Side-chain replacements in a nanobody against a Bacteroidota sorting domain

The binder covers a patch of strands and adjoining loops, where hydrophobic side chains lie alongside threonines and arginines. This surface belongs to a secretion system C-terminal sorting domain-containing protein from unclassified Bacteroidota, and the sequence given may be one domain of it.

Target sequence: MDQELDPGTHRFRLQQKDLDGSTSLSGVETVDVGLDEAVRLSTPAPNPTTGTATLEFGVKTSTEVTVSVYNVLGQRVQTLYQGTPQADQVRDVTVDASSLPSGVYFVRMKADGQTATQRLTVVR

Starting binder, a 117-residue nanobody: EVQLVESGGGLVQPGGSLRLSCAASGGSISYDVMGWFRQAPGKEREFVAAIDVRYGVPAYADSVKGRFTISADNSKNTAYLQMNSLKPEDTAVYYCAKIDEVFKADWGQGTLVTVSS

Co-folded model of the target and the binder:
Amino acid sequence: MDQELDPGTHRFRLQQKDLDGSTSLSGVETVDVGLDEAVRLSTPAPNPTTGTATLEFGVKTSTEVTVSVYNVLGQRVQTLYQGTPQADQVRDVTVDASSLPSGVYFVRMKADGQTATQRLTVVR
Amino acid sequence: EVQLVESGGGLVQPGGSLRLSCAASGGSISYDVMGWFRQAPGKEREFVAAIDVRYGVPAYADSVKGRFTISADNSKNTAYLQMNSLKPEDTAVYYCAKIDEVFKADWGQGTLVTVSS
Repeated sequence: MDQELDPGTHRFRLQQKDLDGSTSLSGVETVDVGLDEAVRLSTPAPNPTTGTATLEFGVKTSTEVTVSVYNVLGQRVQTLYQGTPQADQVRDVTVDASSLPSGVYFVRMKADGQTATQRLTVVR
Repeated sequence: EVQLVESGGGLVQPGGSLRLSCAASGGSISYDVMGWFRQAPGKEREFVAAIDVRYGVPAYADSVKGRFTISADNSKNTAYLQMNSLKPEDTAVYYCAKIDEVFKADWGQGTLVTVSS
């Protein structure tokens, strides 16, 4: 019974089961890629925001992660996280929207060649 | 497939007004960002305005703030750009864009705006 190395691959699948299995390969908020890695980026809360918004993120395999905020021109306006988080650890990041003009932004997470994106609306 | 058709361009004198329309088909604009960009002869395409249609939240380039107003009408699946107090430097081909939640953009063919006496 020593066929599979459990760490990366099976952690990935165990976390998919914890998500009730409603995920799809369409690229929506919850990505089930079927490889040994998953990236997760929650919707921002509150959204719309007037001051701050918090997102959660995590990875199935410890890898370098960058989470940044971009405007509609694709210009980076904030970096929320850059590091190598532990696998299966949920982490919070906070967008400081008090420094951003009203408008539409997106939060992009990059990890191990994968990307997750969430839109954030800033109102004042 | 999504198609965007801009209209409303034309020749106008400085100080005049135009209203551009961007009619979308093959997909709803209700949960997307609709944007306007422009390209003047010999220049790169630049951002003009965008609106998060779901929340009705606009954003503008500094060069057009106070003169241009972006809006959207979900019932007509159309975005608009009201351009007031037009200047010769506003002369350009104006392009509409529909930007989805994964930052994929669909573009229109453009409508020419010429501001000249």

All structures and outcomes here are computed predictions, not measurements, and real binding may differ. Residues are numbered sequentially along each chain, not by an antibody scheme.

At the start, the binder's CDR1 places V33 against target V104, while Y31 makes a backbone hydrogen bond to target R119. In CDR2, D52 rests on target V104 and hydrogen-bonds to T121, V57 meets target T121 and V123, and A59 meets target G103. Framework F37 contacts target L73, and framework F47 covers target V72 and L73. From CDR3, F103 reaches target V72, G74 and F106. Each step alters the current lead, meaning the best binder so far.

Step 1. A59H replaces the small CDR2 alanine lying against target G103. Relative to the current lead, it seems to disfavor complex formation in the model and is dropped. The variant has no reliable pose, so its contacts are unknown. A rigid imidazole ring may fit poorly against this stretch of target backbone.

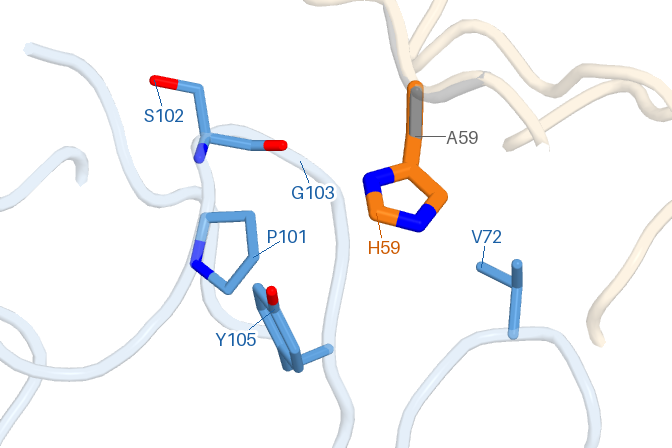
A59H near target V72, S102 and G103, with the old side chain gray, the new one orange and target residues blue. Throughout, dashed lines are the polar contacts of just the one model drawn; only those that persist from model to model count as bonds in the text.

Step 2. D52N/I99S/F103I changes the CDR2 aspartate at target V104 and T121, a CDR3 isoleucine grazing target R119, and the CDR3 ring on target V72, G74 and F106. Predicted affinity falls, and the starting design remains the current lead. The binder cannot be placed with confidence. Losing a charge or hydrophobic surface could be responsible, but the replacements cannot be judged separately.

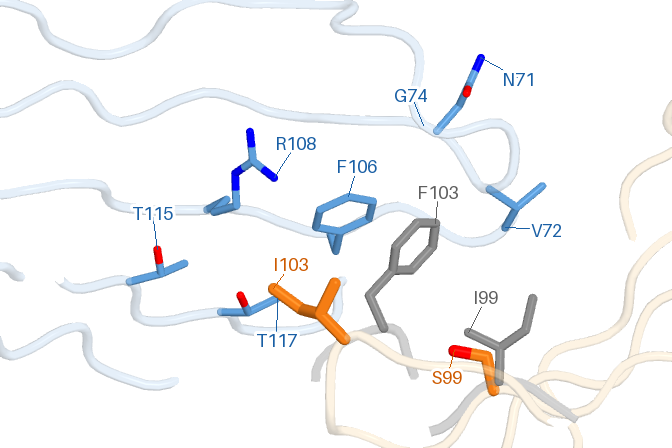
F103I and I99S, shown with target V72, G74, F106, R108 and T117.

Step 3. A105Y enlarges a CDR3 residue that has no consistent contact with the target. The variant may well bind far more tightly, according to the prediction, and becomes the current lead. Y105 itself only brushes target V72, but binder E101 now settles against target F106 and T117. The benefit may therefore be largely indirect, through the way CDR3 is held.

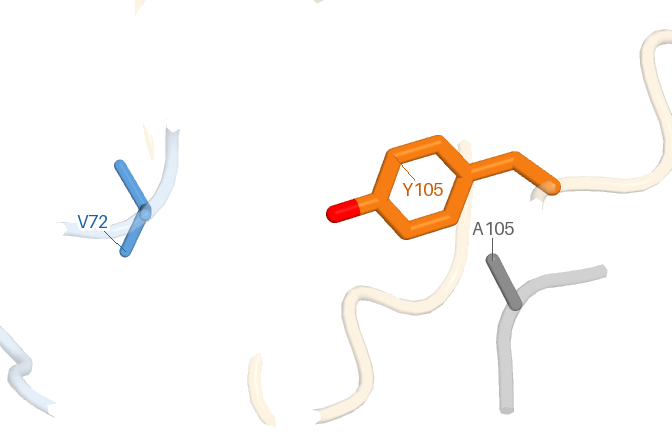
A105Y beside target V72.

Step 4. Y55E puts an acid in place of the CDR2 ring resting on target P48 and T121. The modelled complex appears less stable, so Y55 stays. The glutamate finds no lasting partner, and binder V57 loses target V123. Aromatic rings pack well against proline, and a flexible, charged chain probably cannot supply the same surface.

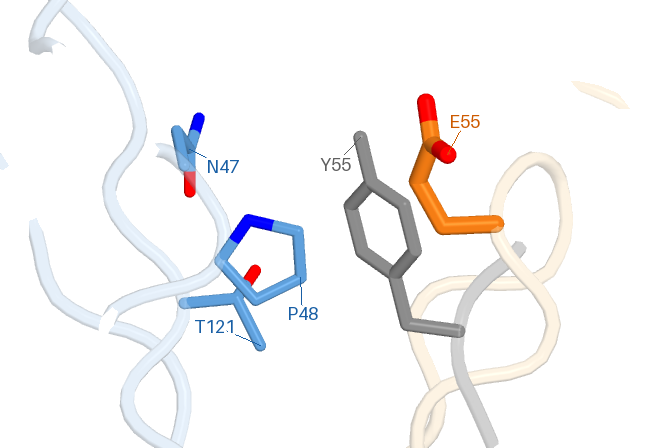
Y55E with target N47, P48 and T121.

Step 5. F103G removes the CDR3 side chain that now spans target V72, G74, F106 and R108. Predicted engagement of the target wanes, and the replacement is discarded. The glycine only skims target F106, and the pose moves. Binder F37 gains target V72, and binder I99 and D100 gain backbone hydrogen bonds to target R119. However, binder D52 loses target V104 and its salt bridge with R119, while binder Y55 leaves target T121. The new contacts apparently do not make up for the lost ones.

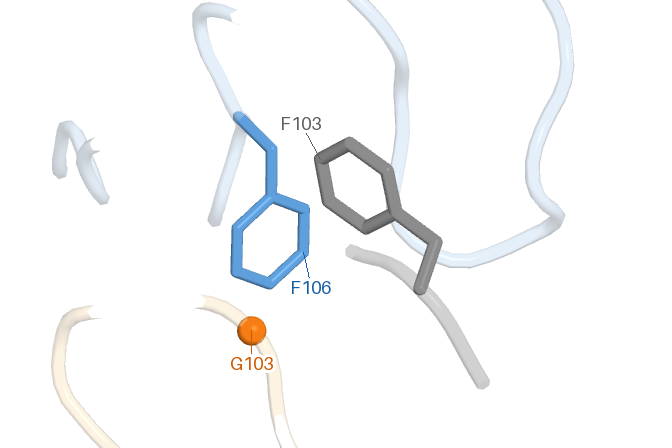
F103G beside target F106.

Step 6. D32T replaces a CDR1 aspartate in slight contact with target R119. Computed binding goes down sharply, and D32 is retained. Threonine touches that arginine just as lightly, although the binder shifts. The contacts do not explain so large a loss; the negative charge may attract target R119 or help shape CDR1.

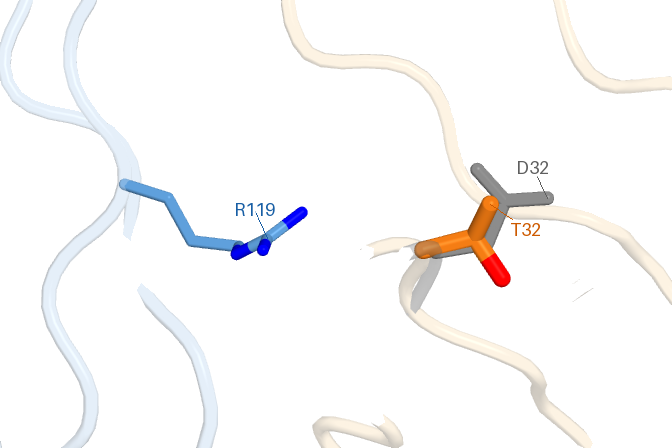
D32T beside target R119.

Step 7. Y55L exchanges the CDR2 ring on target P48 and T121 for a branched aliphatic group. This is predicted to disfavor complex formation, and the current lead stands. Leucine holds no stable contact, and the binder repositions, bringing its F37 onto target L73. Hydrophobicity alone seems insufficient here without the reach or flat face of tyrosine.

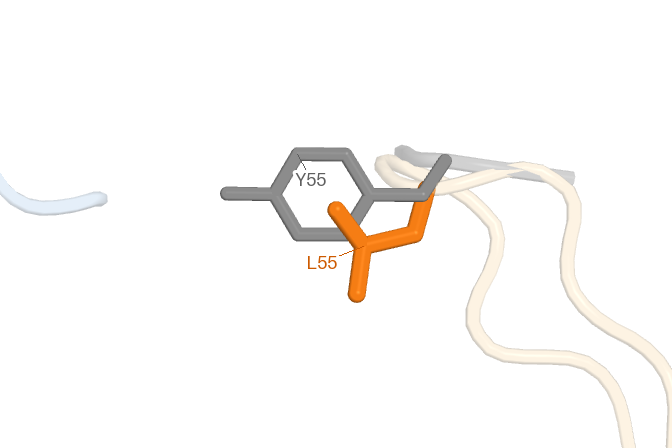
Y55L, with no target residue near enough to be drawn.

Step 8. K104E reverses the charge of a CDR3 residue with no persistent target contact. Expected affinity falls, so the lysine is kept. Glutamate also lacks a partner, but the pose changes: binder F37 gains target L73, and binder V57 loses target G103. An indirect effect on loop shape or electrostatics is plausible.

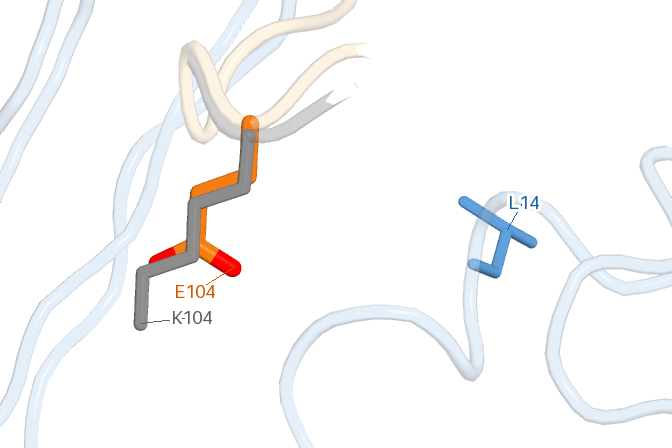
K104E with target L14.

Step 9. V102K puts a positive charge where a CDR3 valine lightly touches target R108. The prediction is that this variant may well bind far less tightly, and it is set aside. Lysine makes no regular contact, and binder V57, I99 and E101 lose target G103, V72 and F106, respectively. Repulsion from target R108 may unsettle the loop.

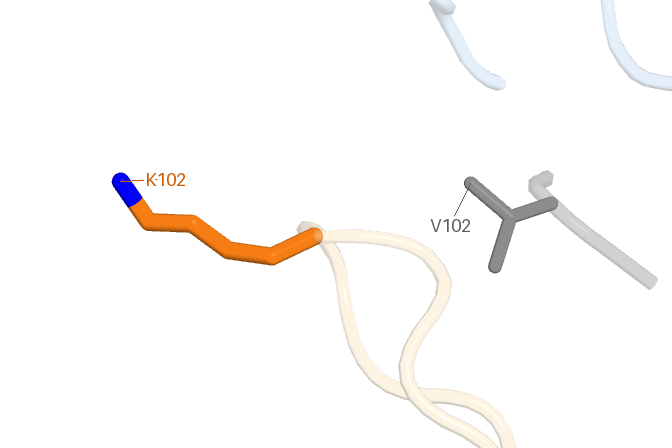
V102K, with no target residue within drawing range.

Step 10. F103N substitutes a small amide for the CDR3 ring on target V72, G74, F106 and R108. The computed complex appears much less stable, and F103 stays. No dependable pose emerges. A polar group is probably costly to bury on this largely nonpolar patch, which could be why asparagine fares worse than glycine.

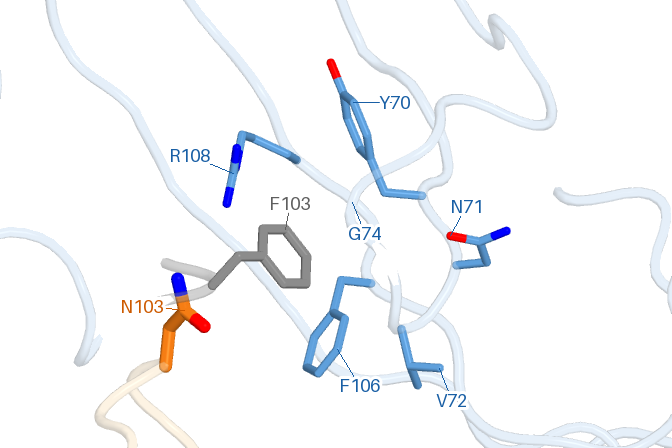
F103N among target Y70, V72, G74, F106 and R108.

Step 11. Y31F/D32E/P58V alters CDR1 and CDR2 together. Beforehand, Y31 has its backbone hydrogen bond to target R119, D32 grazes the same arginine, and P58 brushes target S102 and G103. Modelled engagement weakens, and none of the replacements is carried forward. F31 and E32 have no sustained contacts, V58 just reaches target V123, and binder F37 gains target L73. A looser hold on target R119 is a possible cause, though no single replacement can be blamed.

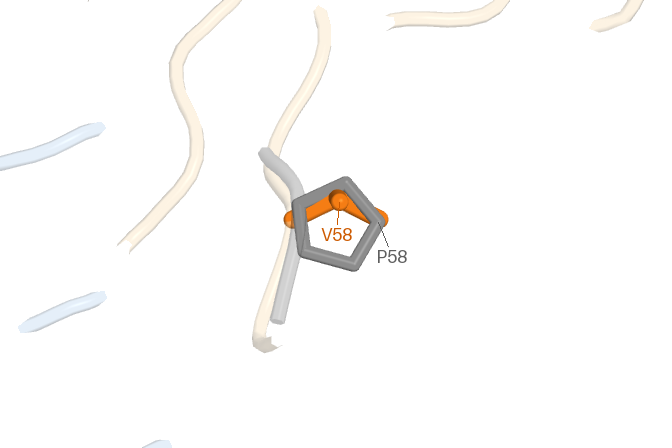
P58V, with no target residue close enough to appear.

Step 12. A59E lengthens the CDR2 alanine, which now sits loosely by target S102, G103 and V104. Predicted binding goes up, and the variant, also carrying A105Y, becomes the current lead. E59 lies against target V72 and G103 and hydrogen-bonds to the backbone of target V104, while binder V57 gives up target G103. Unlike histidine, glutamate may be slender and flexible enough to follow the surface to a backbone amide.

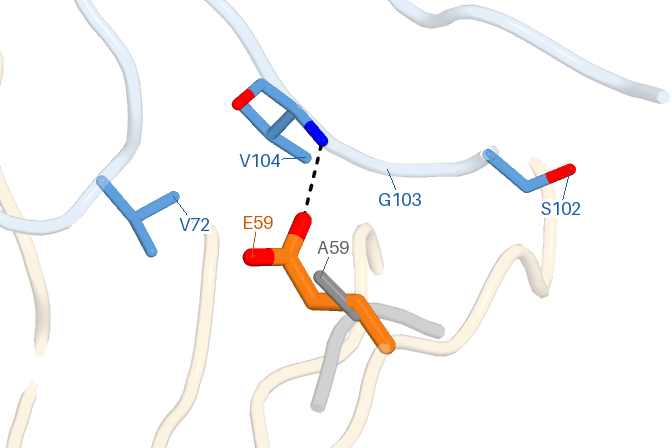
A59E with target V72, S102, G103 and V104.

Step 13. Y55S keeps a hydroxyl but removes the CDR2 ring covering target P48 and T121. In the model this seems to disfavor complex formation strongly, and it is not adopted. Serine makes only glancing contact with target T121, and binder D52 loses its packing on that threonine. The side chain is probably too short to stand in for tyrosine.

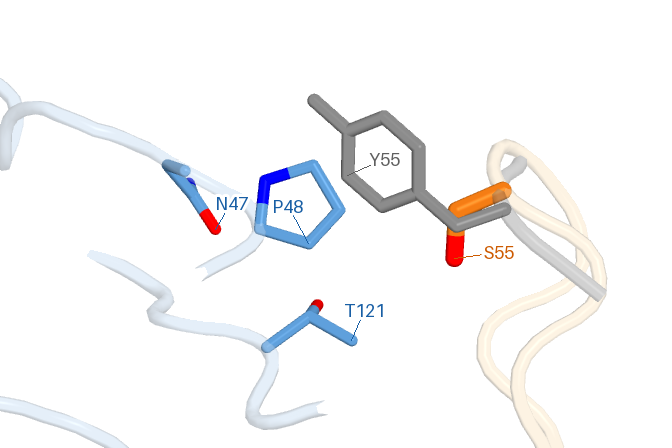
Y55S near target N47, P48 and T121.

Step 14. Y55G strips away the whole side chain that meets target P48 and T121. Predicted affinity falls steeply, leaving the current lead unchanged. The variant's placement is too uncertain to assign contacts. Lost ring packing is again the likely cause, perhaps compounded by a more flexible CDR2.

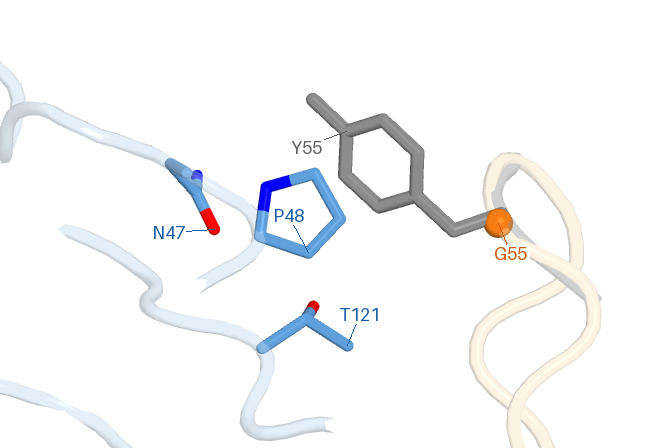
Y55G alongside target N47, P48 and T121.

Step 15. D100S/E101D/V102I changes adjacent CDR3 residues. D100 grazes target F106, E101 lies on target F106 and T117 with a backbone hydrogen bond to R108, and V102 just touches target R108. The variant is predicted to bind more tightly and becomes the current lead. S100 still only grazes target F106, but D101 forms a salt bridge with target R108 while keeping T117, and I102 nestles against target Y70, F106 and R108. As the pose shifts, binder F103 trades target Y70 and V72 for L73, and binder I99 loses target V72. Charge pairing and fuller hydrophobic packing may both help, but their contributions are not isolated.

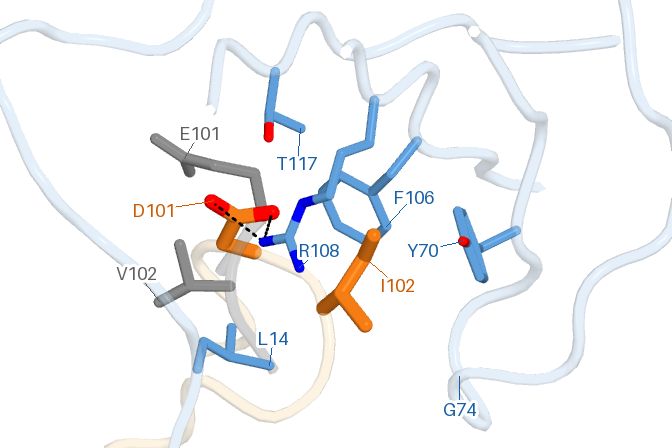
E101D and V102I with target Y70, F106, R108 and T117.

The best design overall is A59E/D100S/E101D/V102I/A105Y. It is predicted to bind far better than the start, and its interface is modelled with confidence.

Final sequence: EVQLVESGGGLVQPGGSLRLSCAASGGSISYDVMGWFRQAPGKEREFVAAIDVRYGVPEYADSVKGRFTISADNSKNTAYLQMNSLKPEDTAVYYCAKISDIFKYDWGQGTLVTVSS

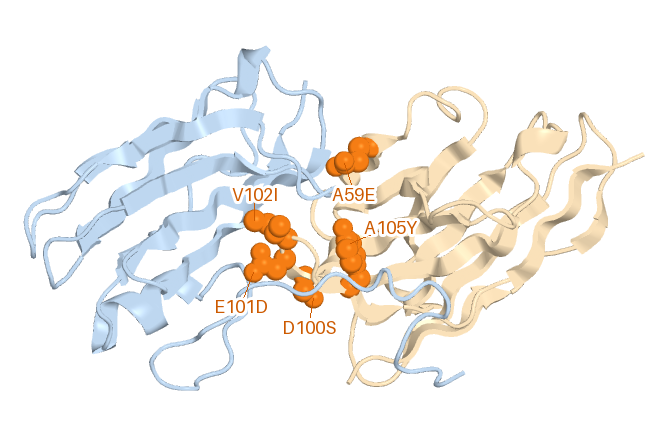
The whole final complex, with the target pale blue, the binder pale orange and side chains that differ from the start as orange spheres.

In CDR2, the predictions favor tyrosine at binder position 55, over target P48 and T121, and glutamate at 59, reaching the backbone of target V104. In CDR3, they favor phenylalanine at 103, against target L73 and G74, and tyrosine at 105, which in the final model hydrogen-bonds to the backbone of target V72. They also favor a short acid at 101 paired with target R108 and a branched hydrophobic residue at 102 against target Y70 and F106, although these are supported only as a set with binder S100.

The rest of the predicted interface relies on binder Y31 and V33 at target R119, binder F47 at target V72 and L73, binder D52 and V57 at target T121, and binder I99 at target F106. Binder D32 and K104 appear worth keeping despite little or no direct contact. The predictions argue against histidine at 59, lysine at 102, glycine or asparagine at 103, and small, acidic or aliphatic substitutes for the ring at 55.